User: The target is a bacterial HTH iclR-type domain-containing protein: MSQNSDAELTPSSPRFTPVQGQYLAFIYAYTQVLGRPPAEADLQRYFHVTPPSVHQMVLTLERLGLLSRQPGVARSIRLLAPPEALPLLRSPDHQPVKSSVQRY

The starting nanobody, numbered sequentially, is: QVQLQESGGGLVQAGGSLRLSCAASGSISNIITMGWYRQAPGKEREFVAGILGELFPNYADSVKGRFTISRDNDTVYLQMNSLKPEDTAVYYCAALGRSRRRGGAPGLYWGQGTQVTVSS

Here is the predicted structure of the unmutated complex.
């Protein structure tokens, strides 16, 4: 009996942090169900973060090659990561902890 | 297979209300997003409302303030108030989730639609 030789490899994605992965998952889910990409304000509202924080994250994801966008054009984000590499989207209350808290 | 079953459509006079519901069943798991689209005769299907998780609703501008989306587990509802003749369409439920097989990409699933007719 052949178990298909494509037995699942460990699901892995291009390296991105857990927080970055949640942004990508949100962009995918929003686009699939709502039929257009999210605006940065939608990210601000879902993730409970400030506009500069969202904008910096979007720029970081673009620099990493995980999305593209047209500067100054709302809702121009296009996801470049493959959908199967994305984590499950968590609810706003269960987002991963950012590792920006440090004691100096 | 996943089945989405809409109900609650019908004929209503302008200014009236209807409540649509859509229940997901079958092999889909981890339904993260559910939503509603509509299609009037001769037009393209358009987004009406969606809800990410259970707490993050979004609306098309044309229905904002008149329609309310809500979700309870695998059932999504659309309360439609102050209905106008231009709201006449077939309304389709949509859901994004994963198959029960682990590691699969999320899939988008559609219902068969329910007719809403708003007479003047």
């Amino acid at each position: 009996m052949s178990q298909n030789s494509d037995a699942e490899l460990t699901p892995s994605s291009p390296r991105f942090t857990p927080v970055q992965g949640q942004y990508l998952a949100f962009i995918y889910a929003y686009t699939q169900v709502l039929g257009r990409p999210p605006a940065e304000a939608d990210l601000q509202r879902y993730f409970h973060v400030t506009p500069p924080s969202v904008h910096q994250m979007v720029l970081t994801l673009e620099r990493l090659g995980l999305l593209s966008r047209q500067p100054g054009v709302a809702r121009s984000i296009r996801l470049l990561a493959p959908p199967e590499a994305l984590p499950l989207l968590r609810s706003p209350d269960h987002q991963p902890v950012k590792s920006s808290v440090q004691r100096y | 297979q996943v089945q989405l079953q809409e109900s609650g459509g019908g004929l209503v006079q302008a200014g009236g209300s209807l409540r649509l519901s859509c229940a997901a069943s079958g092999s889909i798991s981890n339904i993260i997003t559910m939503g509603w689209y509509r299609q009037a005769p001769g037009k393209e299907r358009e987004f009406v409302a969606g809800i990410l998780g259970e707490l993050f609703p979004n609306y098309a501008d044309s229905v904002k303030g008149r329609f309310t989306i809500s979700r309870d587990n695998d059932t999504v509802y659309l309360q439609m108030n102050s209905l106008k003749p231009e709201d006449t369409a077939v309304y389709y439920c949509a859901a994004l989730g994963r198959s029960r097989r682990r590691g699969g990409a999320p899939g988008l699933y559609w219902g068969q639609g329910t007719q809403v007719t708003v007479s003047s």

Advisor: All structures and binding outcomes here are computed predictions, with nothing measured in an assay.

User: If Leu96Phe goes into the binder, is the complex predicted to be more or less stable?

Advisor: Less stable, by prediction, so the starting design remains the incumbent. Leu96, in the binder's CDR3, rests against the target's Tyr28, Ala29 and Gln32. With phenylalanine there, no reliable docking emerges. The rigid, bulkier ring probably fits this stretch of helix poorly.

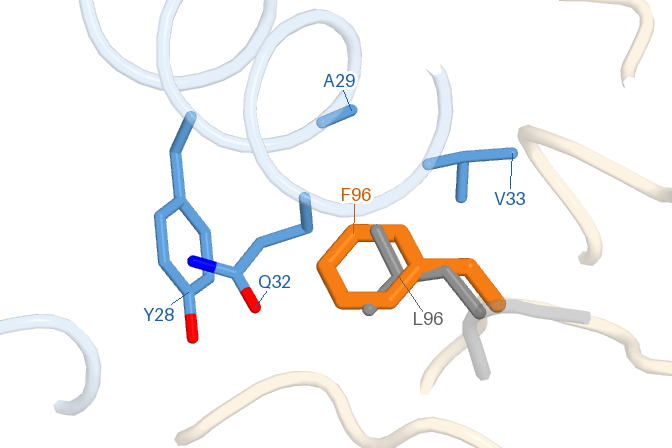
Leu96Phe beside target Tyr28, Ala29, Gln32 and Val33, with the old side chain gray, the new one orange and the target's residues blue. Throughout, dashed lines are the polar contacts of just the one model drawn; the text goes by what most predictions agree on, which may be fewer bonds.

User: What's the predicted effect of Gly53Ile on binding?

Advisor: Positive, and the predicted gain is large, so this variant becomes the incumbent. Gly53 in CDR2 has no side chain and no consistent contact, whereas isoleucine reaches the target's Leu89 and Ser91. The added hydrophobic packing apparently outweighs the loss of a hydrogen bond from binder Arg98 to the backbone of target Leu86.

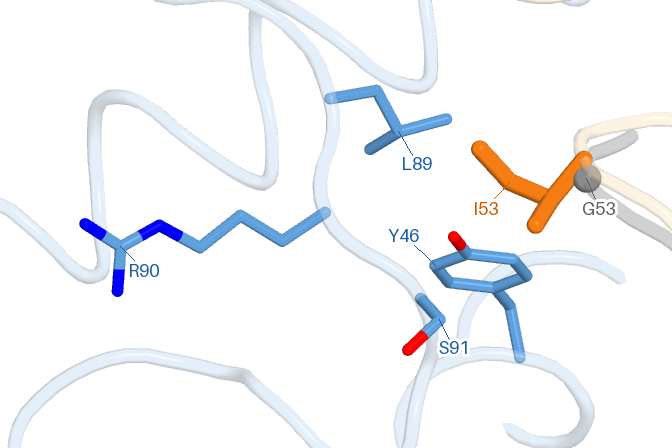
Gly53Ile with target Tyr46, Leu89, Arg90 and Ser91.

User: Classify Phe56Glu as likely affinity-enhancing, affinity-reducing or neutral.

Advisor: Strongly affinity-reducing, as modelled, and the incumbent stays. Phe56 in CDR2 lies against the target's Phe26, Arg45 and Tyr46, while the glutamate variant finds no convincing binding position. Glutamate could in principle pair with the arginine, but this patch seems to need the ring's broad nonpolar face.

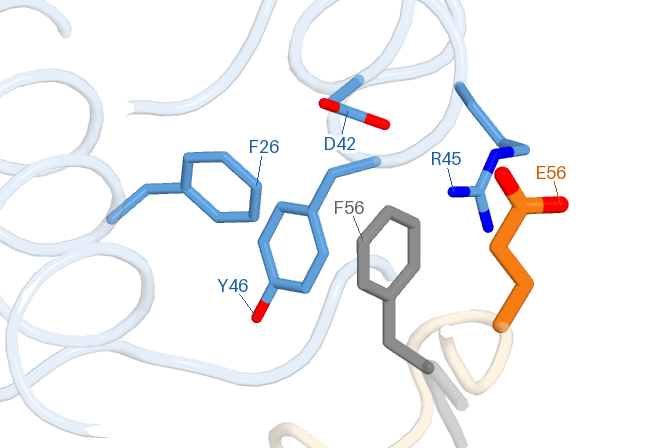
Phe56Glu laid onto the earlier design's pose, with target Phe26, Asp42, Arg45 and Tyr46.

User: Is Asn58Tyr something I'd regret ordering, binding-wise?

Advisor: Probably; predicted binding gets worse, so it is left behind. Asn58 in CDR2 touches target Leu34 and hydrogen-bonds to Arg45. Tyrosine keeps Leu34 and adds Tyr30, but gives up that bond. Other binder residues adjust: Phe47 gains target Val33, Phe56 trades Phe26 for Pro92, and Ala105 loses Pro83. Accommodating the ring may disturb better contacts than it creates.

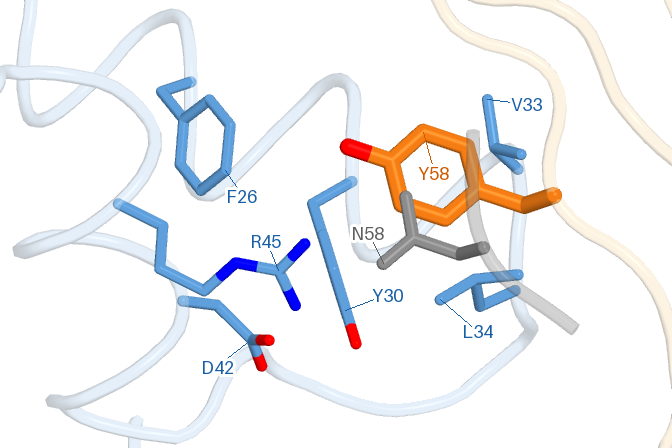
Asn58Tyr with target Phe26, Tyr30, Val33, Leu34, Asp42 and Arg45.

User: Is the Phe56Thr variant predicted to be the better binder here?

Advisor: No, predicted far worse than the incumbent. The ring's contacts with target Phe26, Arg45 and Tyr46 give way to an uncertain placement of the whole binder. Threonine is uncharged, so charge alone is unlikely to explain the glutamate result. Both mutations remove a large aromatic surface, which looks like the common cause.

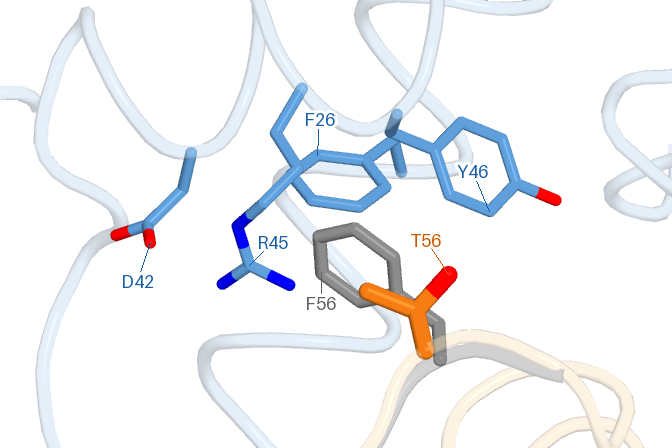
Phe56Thr laid onto the earlier design's pose, with target Phe26, Asp42, Arg45 and Tyr46.

User: Pro106Ile: keep or toss, binding-wise?

Advisor: Toss; predicted binding worsens sharply. The backbone of Pro106, in CDR3, accepts a hydrogen bond from target Tyr28, and the isoleucine variant has no dependable binding arrangement. Isoleucine has the same carbonyl to offer, so proline's role may be to hold the loop in a shape that presents it.

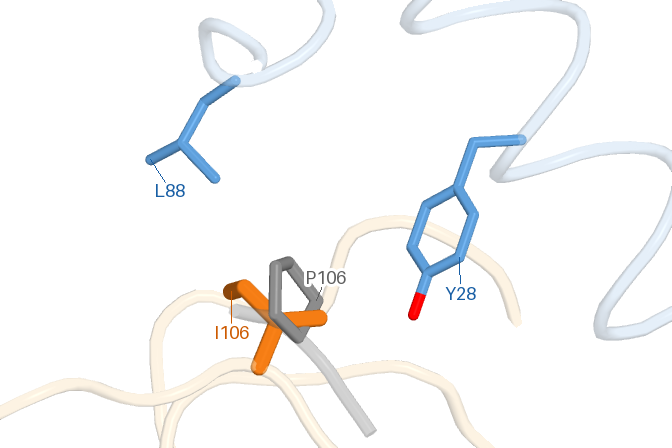
Pro106Ile laid onto the earlier design's pose, with target Tyr28 and Leu88.

User: With Thr33Asp in the binder, should the complex be more or less stable?

Advisor: More stable, according to the prediction, and the mutation joins Gly53Ile in the incumbent. Binder Thr33, in CDR1, touches the target's Val33. Aspartate keeps that contact and adds Ala29. The fit may be closer, but no salt bridge or hydrogen bond to the target appears, so the contacts don't explain why a charge suits these nonpolar neighbors.

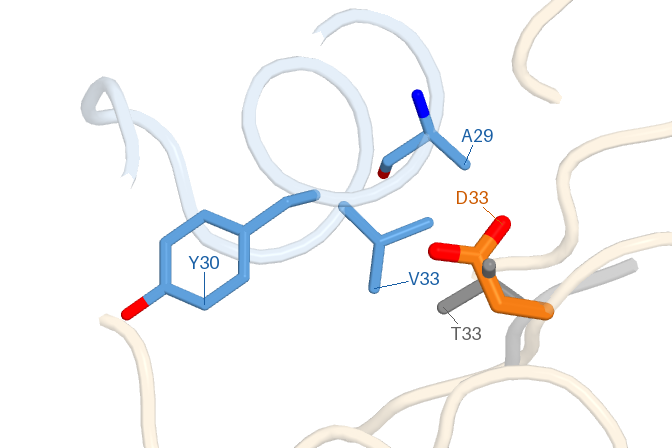
Thr33Asp with target Ala29, Tyr30 and Val33.

User: What does Pro106Leu do to predicted binding?

Advisor: Negative, with a large predicted drop, so proline stays. In this incumbent, Pro106 both leans on target Tyr28 and hydrogen-bonds to it through the backbone. With leucine, the binder cannot be placed with confidence. As with isoleucine, a larger hydrophobic side chain seems no substitute for proline's backbone constraint.

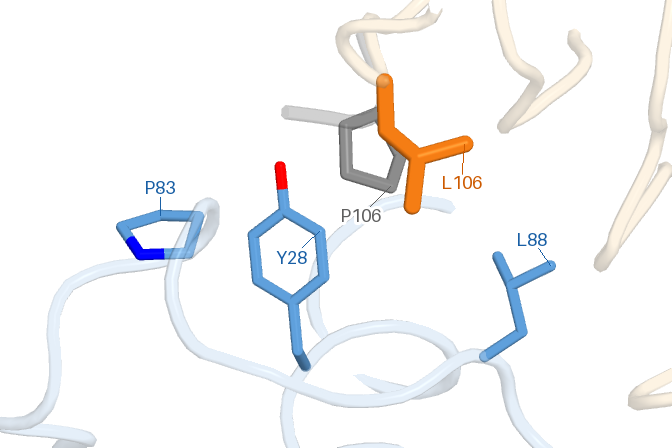
Pro106Leu laid onto the earlier design's pose, with target Tyr28, Pro83 and Leu88.

User: Would you expect Leu52Ile to enhance affinity, reduce it or be neutral?

Advisor: It is predicted to enhance affinity, and the incumbent now includes it. Leu52 in CDR2 contacts the target's Phe26, Ala29 and Tyr30. Isoleucine keeps both aromatics and exchanges Ala29 for Leu34, while binder Ile32 loses touch with target Leu88. The two side chains are the same size, so the different branching probably suits this hydrophobic surface better.

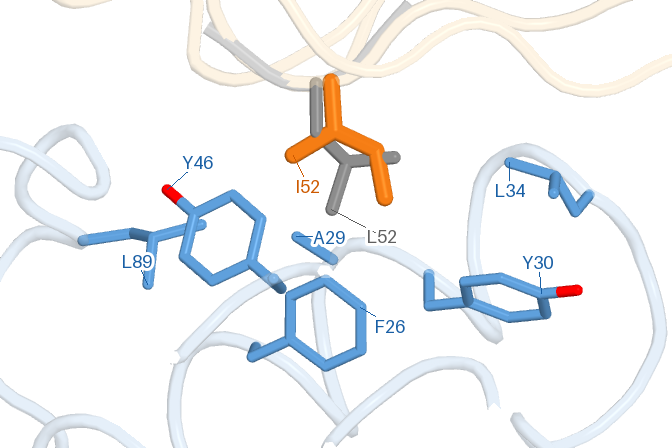
Leu52Ile with target Phe26, Ala29, Tyr30, Leu34, Tyr46 and Leu89.

User: Would I regret ordering Glu54Gly?

Advisor: Probably; modelled binding gets much worse, and the incumbent holds. Neither residue at this CDR2 position steadily touches the target, yet the binder shifts. Its Ile53 leaves target Leu89 and Ser91, and Phe56 leaves Phe26. In exchange, Ile32 meets Ser91, Tyr37 hydrogen-bonds to the Gln32 backbone, and Asn58 hydrogen-bonds to Arg36. Glycine may loosen the loop that positions Ile53 and Phe56.

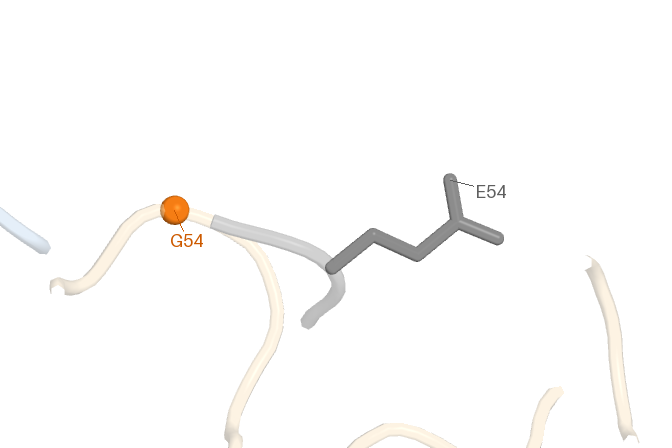
Glu54Gly, with the old binder laid onto the new pose and no target residue close enough to draw.

User: Does Arg98Asp come out as the better binder?

Advisor: No, it is predicted worse, so arginine stays. Arg98 in CDR3 has no lasting target contact in the incumbent. Aspartate touches target Leu88, but binder Ala105 comes away from Pro83 and Glu84. A carboxylate gains little from a leucine, and the charge reversal may rearrange the loop.

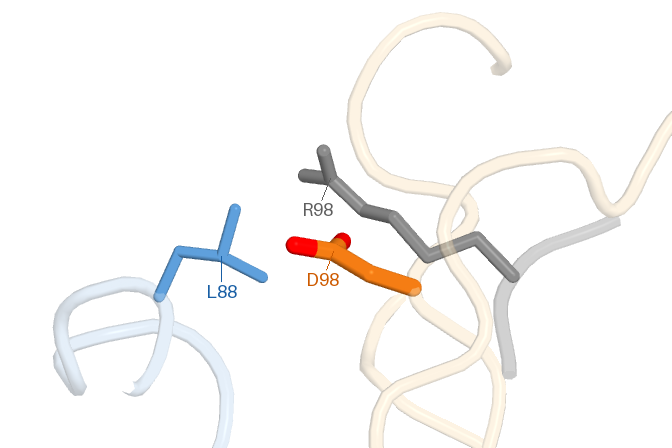
Arg98Asp with target Leu88.

User: Asn58Glu: keep or toss?

Advisor: Either; predicted binding is about the same, and the incumbent keeps asparagine. In this design, Asn58 contacts only target Leu34. Glutamate adds Tyr30 and a salt bridge with Arg45, but also sits near the negative Asp42. Attraction and repulsion plausibly cancel.

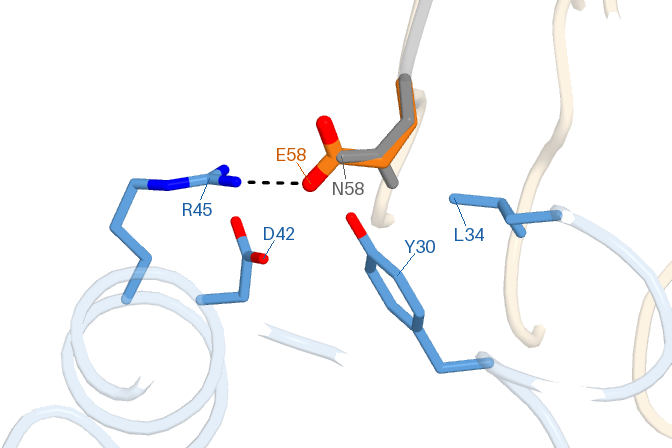
Asn58Glu with target Tyr30, Leu34, Asp42 and Arg45.

User: If Pro106Leu goes into the incumbent now that it has Ile52, is the complex more or less stable?

Advisor: Less stable, as computed, so it is not adopted. This time leucine does settle against target Tyr28, but the backbone hydrogen bond is gone and neighboring Ala105 loses target Pro83. That again suggests proline shapes the loop.

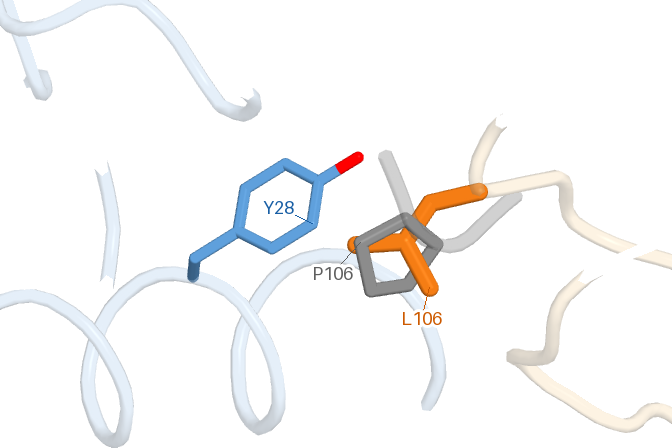
Pro106Leu with target Tyr28.

User: A verdict on the predicted effect of Leu108Trp on binding?

Advisor: Negative, by a wide predicted margin, leaving the incumbent unchanged. Leu108 in CDR3 sits against target Gln32, and the tryptophan variant yields no trustworthy complex. The double ring is probably too bulky beside this helix.

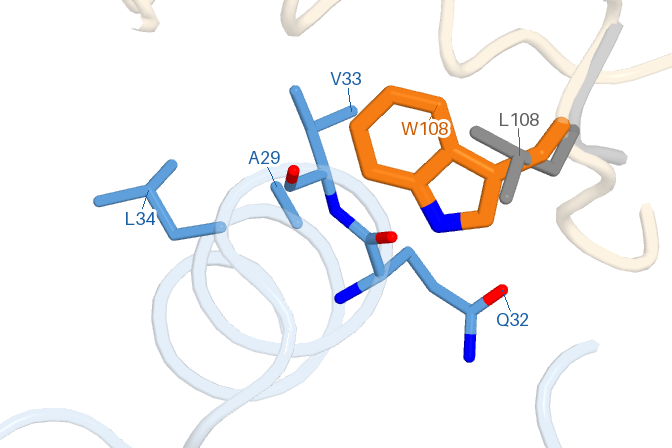
Leu108Trp laid onto the earlier design's pose, with target Ala29, Gln32, Val33 and Leu34.

User: How would you classify Asn58Thr for affinity?

Advisor: Affinity-reducing in the prediction, so asparagine remains. Both side chains touch target Leu34, and the contacts don't explain the difference. With tyrosine also unfavorable and glutamate neutral, this position may prefer a polar side chain that is neither aromatic nor branched next to the backbone.

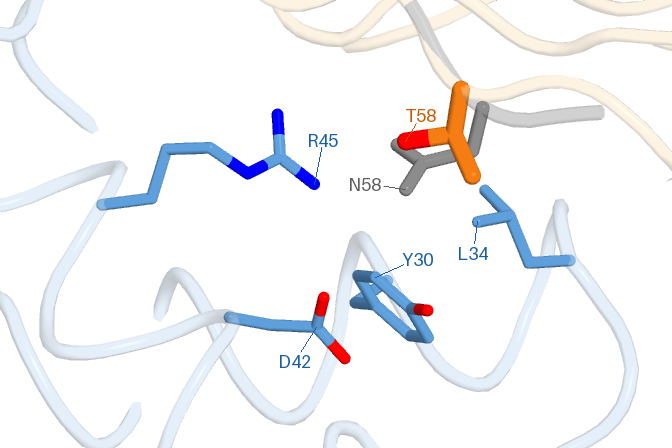
Asn58Thr with target Tyr30, Leu34, Asp42 and Arg45.

User: Is Leu96Asp an order I'd regret?

Advisor: Probably; predicted binding falls steeply, and leucine stays. It nestles against target Tyr28, Ala29 and Gln32, whereas aspartate leaves the binder without a credible docking. Burying a charge there is likely costly. Together with the phenylalanine result, this suggests the site needs both nonpolar character and the right size.

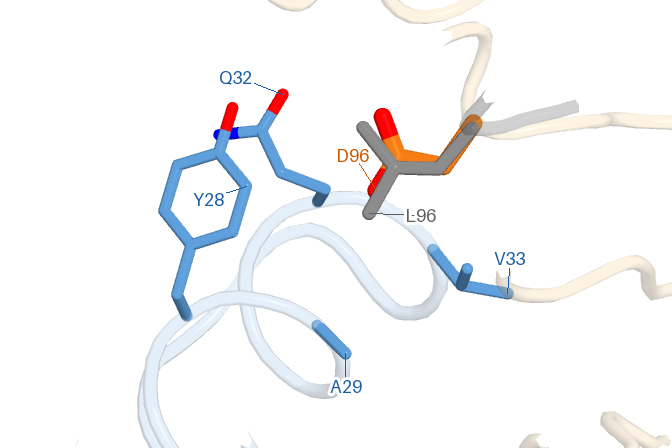
Leu96Asp with target Tyr28, Ala29, Gln32 and Val33.

User: Which design is best overall?

Advisor: The Thr33Asp/Leu52Ile/Gly53Ile variant, which has a confidently modelled interface and is predicted to bind far better than the start: QVQLQESGGGLVQAGGSLRLSCAASGSISNIIDMGWYRQAPGKEREFVAGIIIELFPNYADSVKGRFTISRDNDTVYLQMNSLKPEDTAVYYCAALGRSRRRGGAPGLYWGQGTQVTVSS

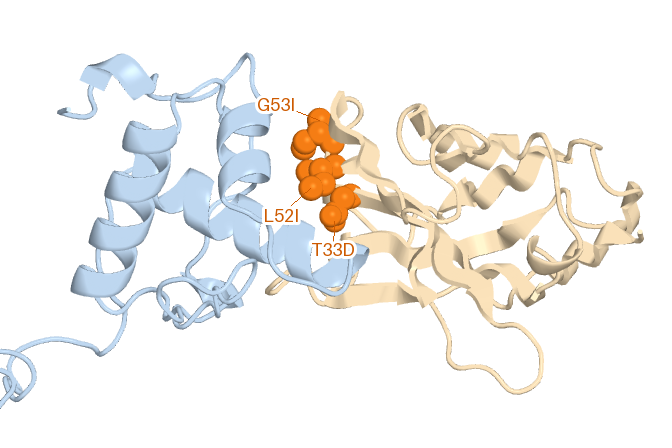
The whole final complex, with the target pale blue, the binder pale orange and the side chains that differ from the start as orange spheres.

User: What does this target want from a binder?

Advisor: The predictions favor well-fitted hydrophobic side chains around the target helix running through Phe26 to Leu34. In the binder's CDR2, that means isoleucine at 52 against target Phe26, Tyr30 and Leu34, isoleucine at 53 reaching Leu89 and Ser91, and an aromatic ring at 56 against Phe26, Asp42, Arg45 and Tyr46. In CDR3, they favor leucines at 96 and 108 beside target Gln32, and proline at 106 presenting its backbone to Tyr28.

Binder position 33 does better with aspartate than threonine, and 58 accepts asparagine or glutamate. The binder's Ile32 on target Leu89, Phe47 on Leu34, Ala105 on Pro83 and Glu84, and Tyr37 bonding to the Val33 and Gly35 backbone also contribute contacts, though no variant tests them.

The predictions argue against bulky rings at binder positions 58, 96 and 108, threonine at 58, smaller polar residues at 56 and 96, and trading Pro106 for a larger aliphatic residue. They also disfavor glycine at 54 and aspartate at 98, where residues with no steady target contact seem to support the loops that do make contact.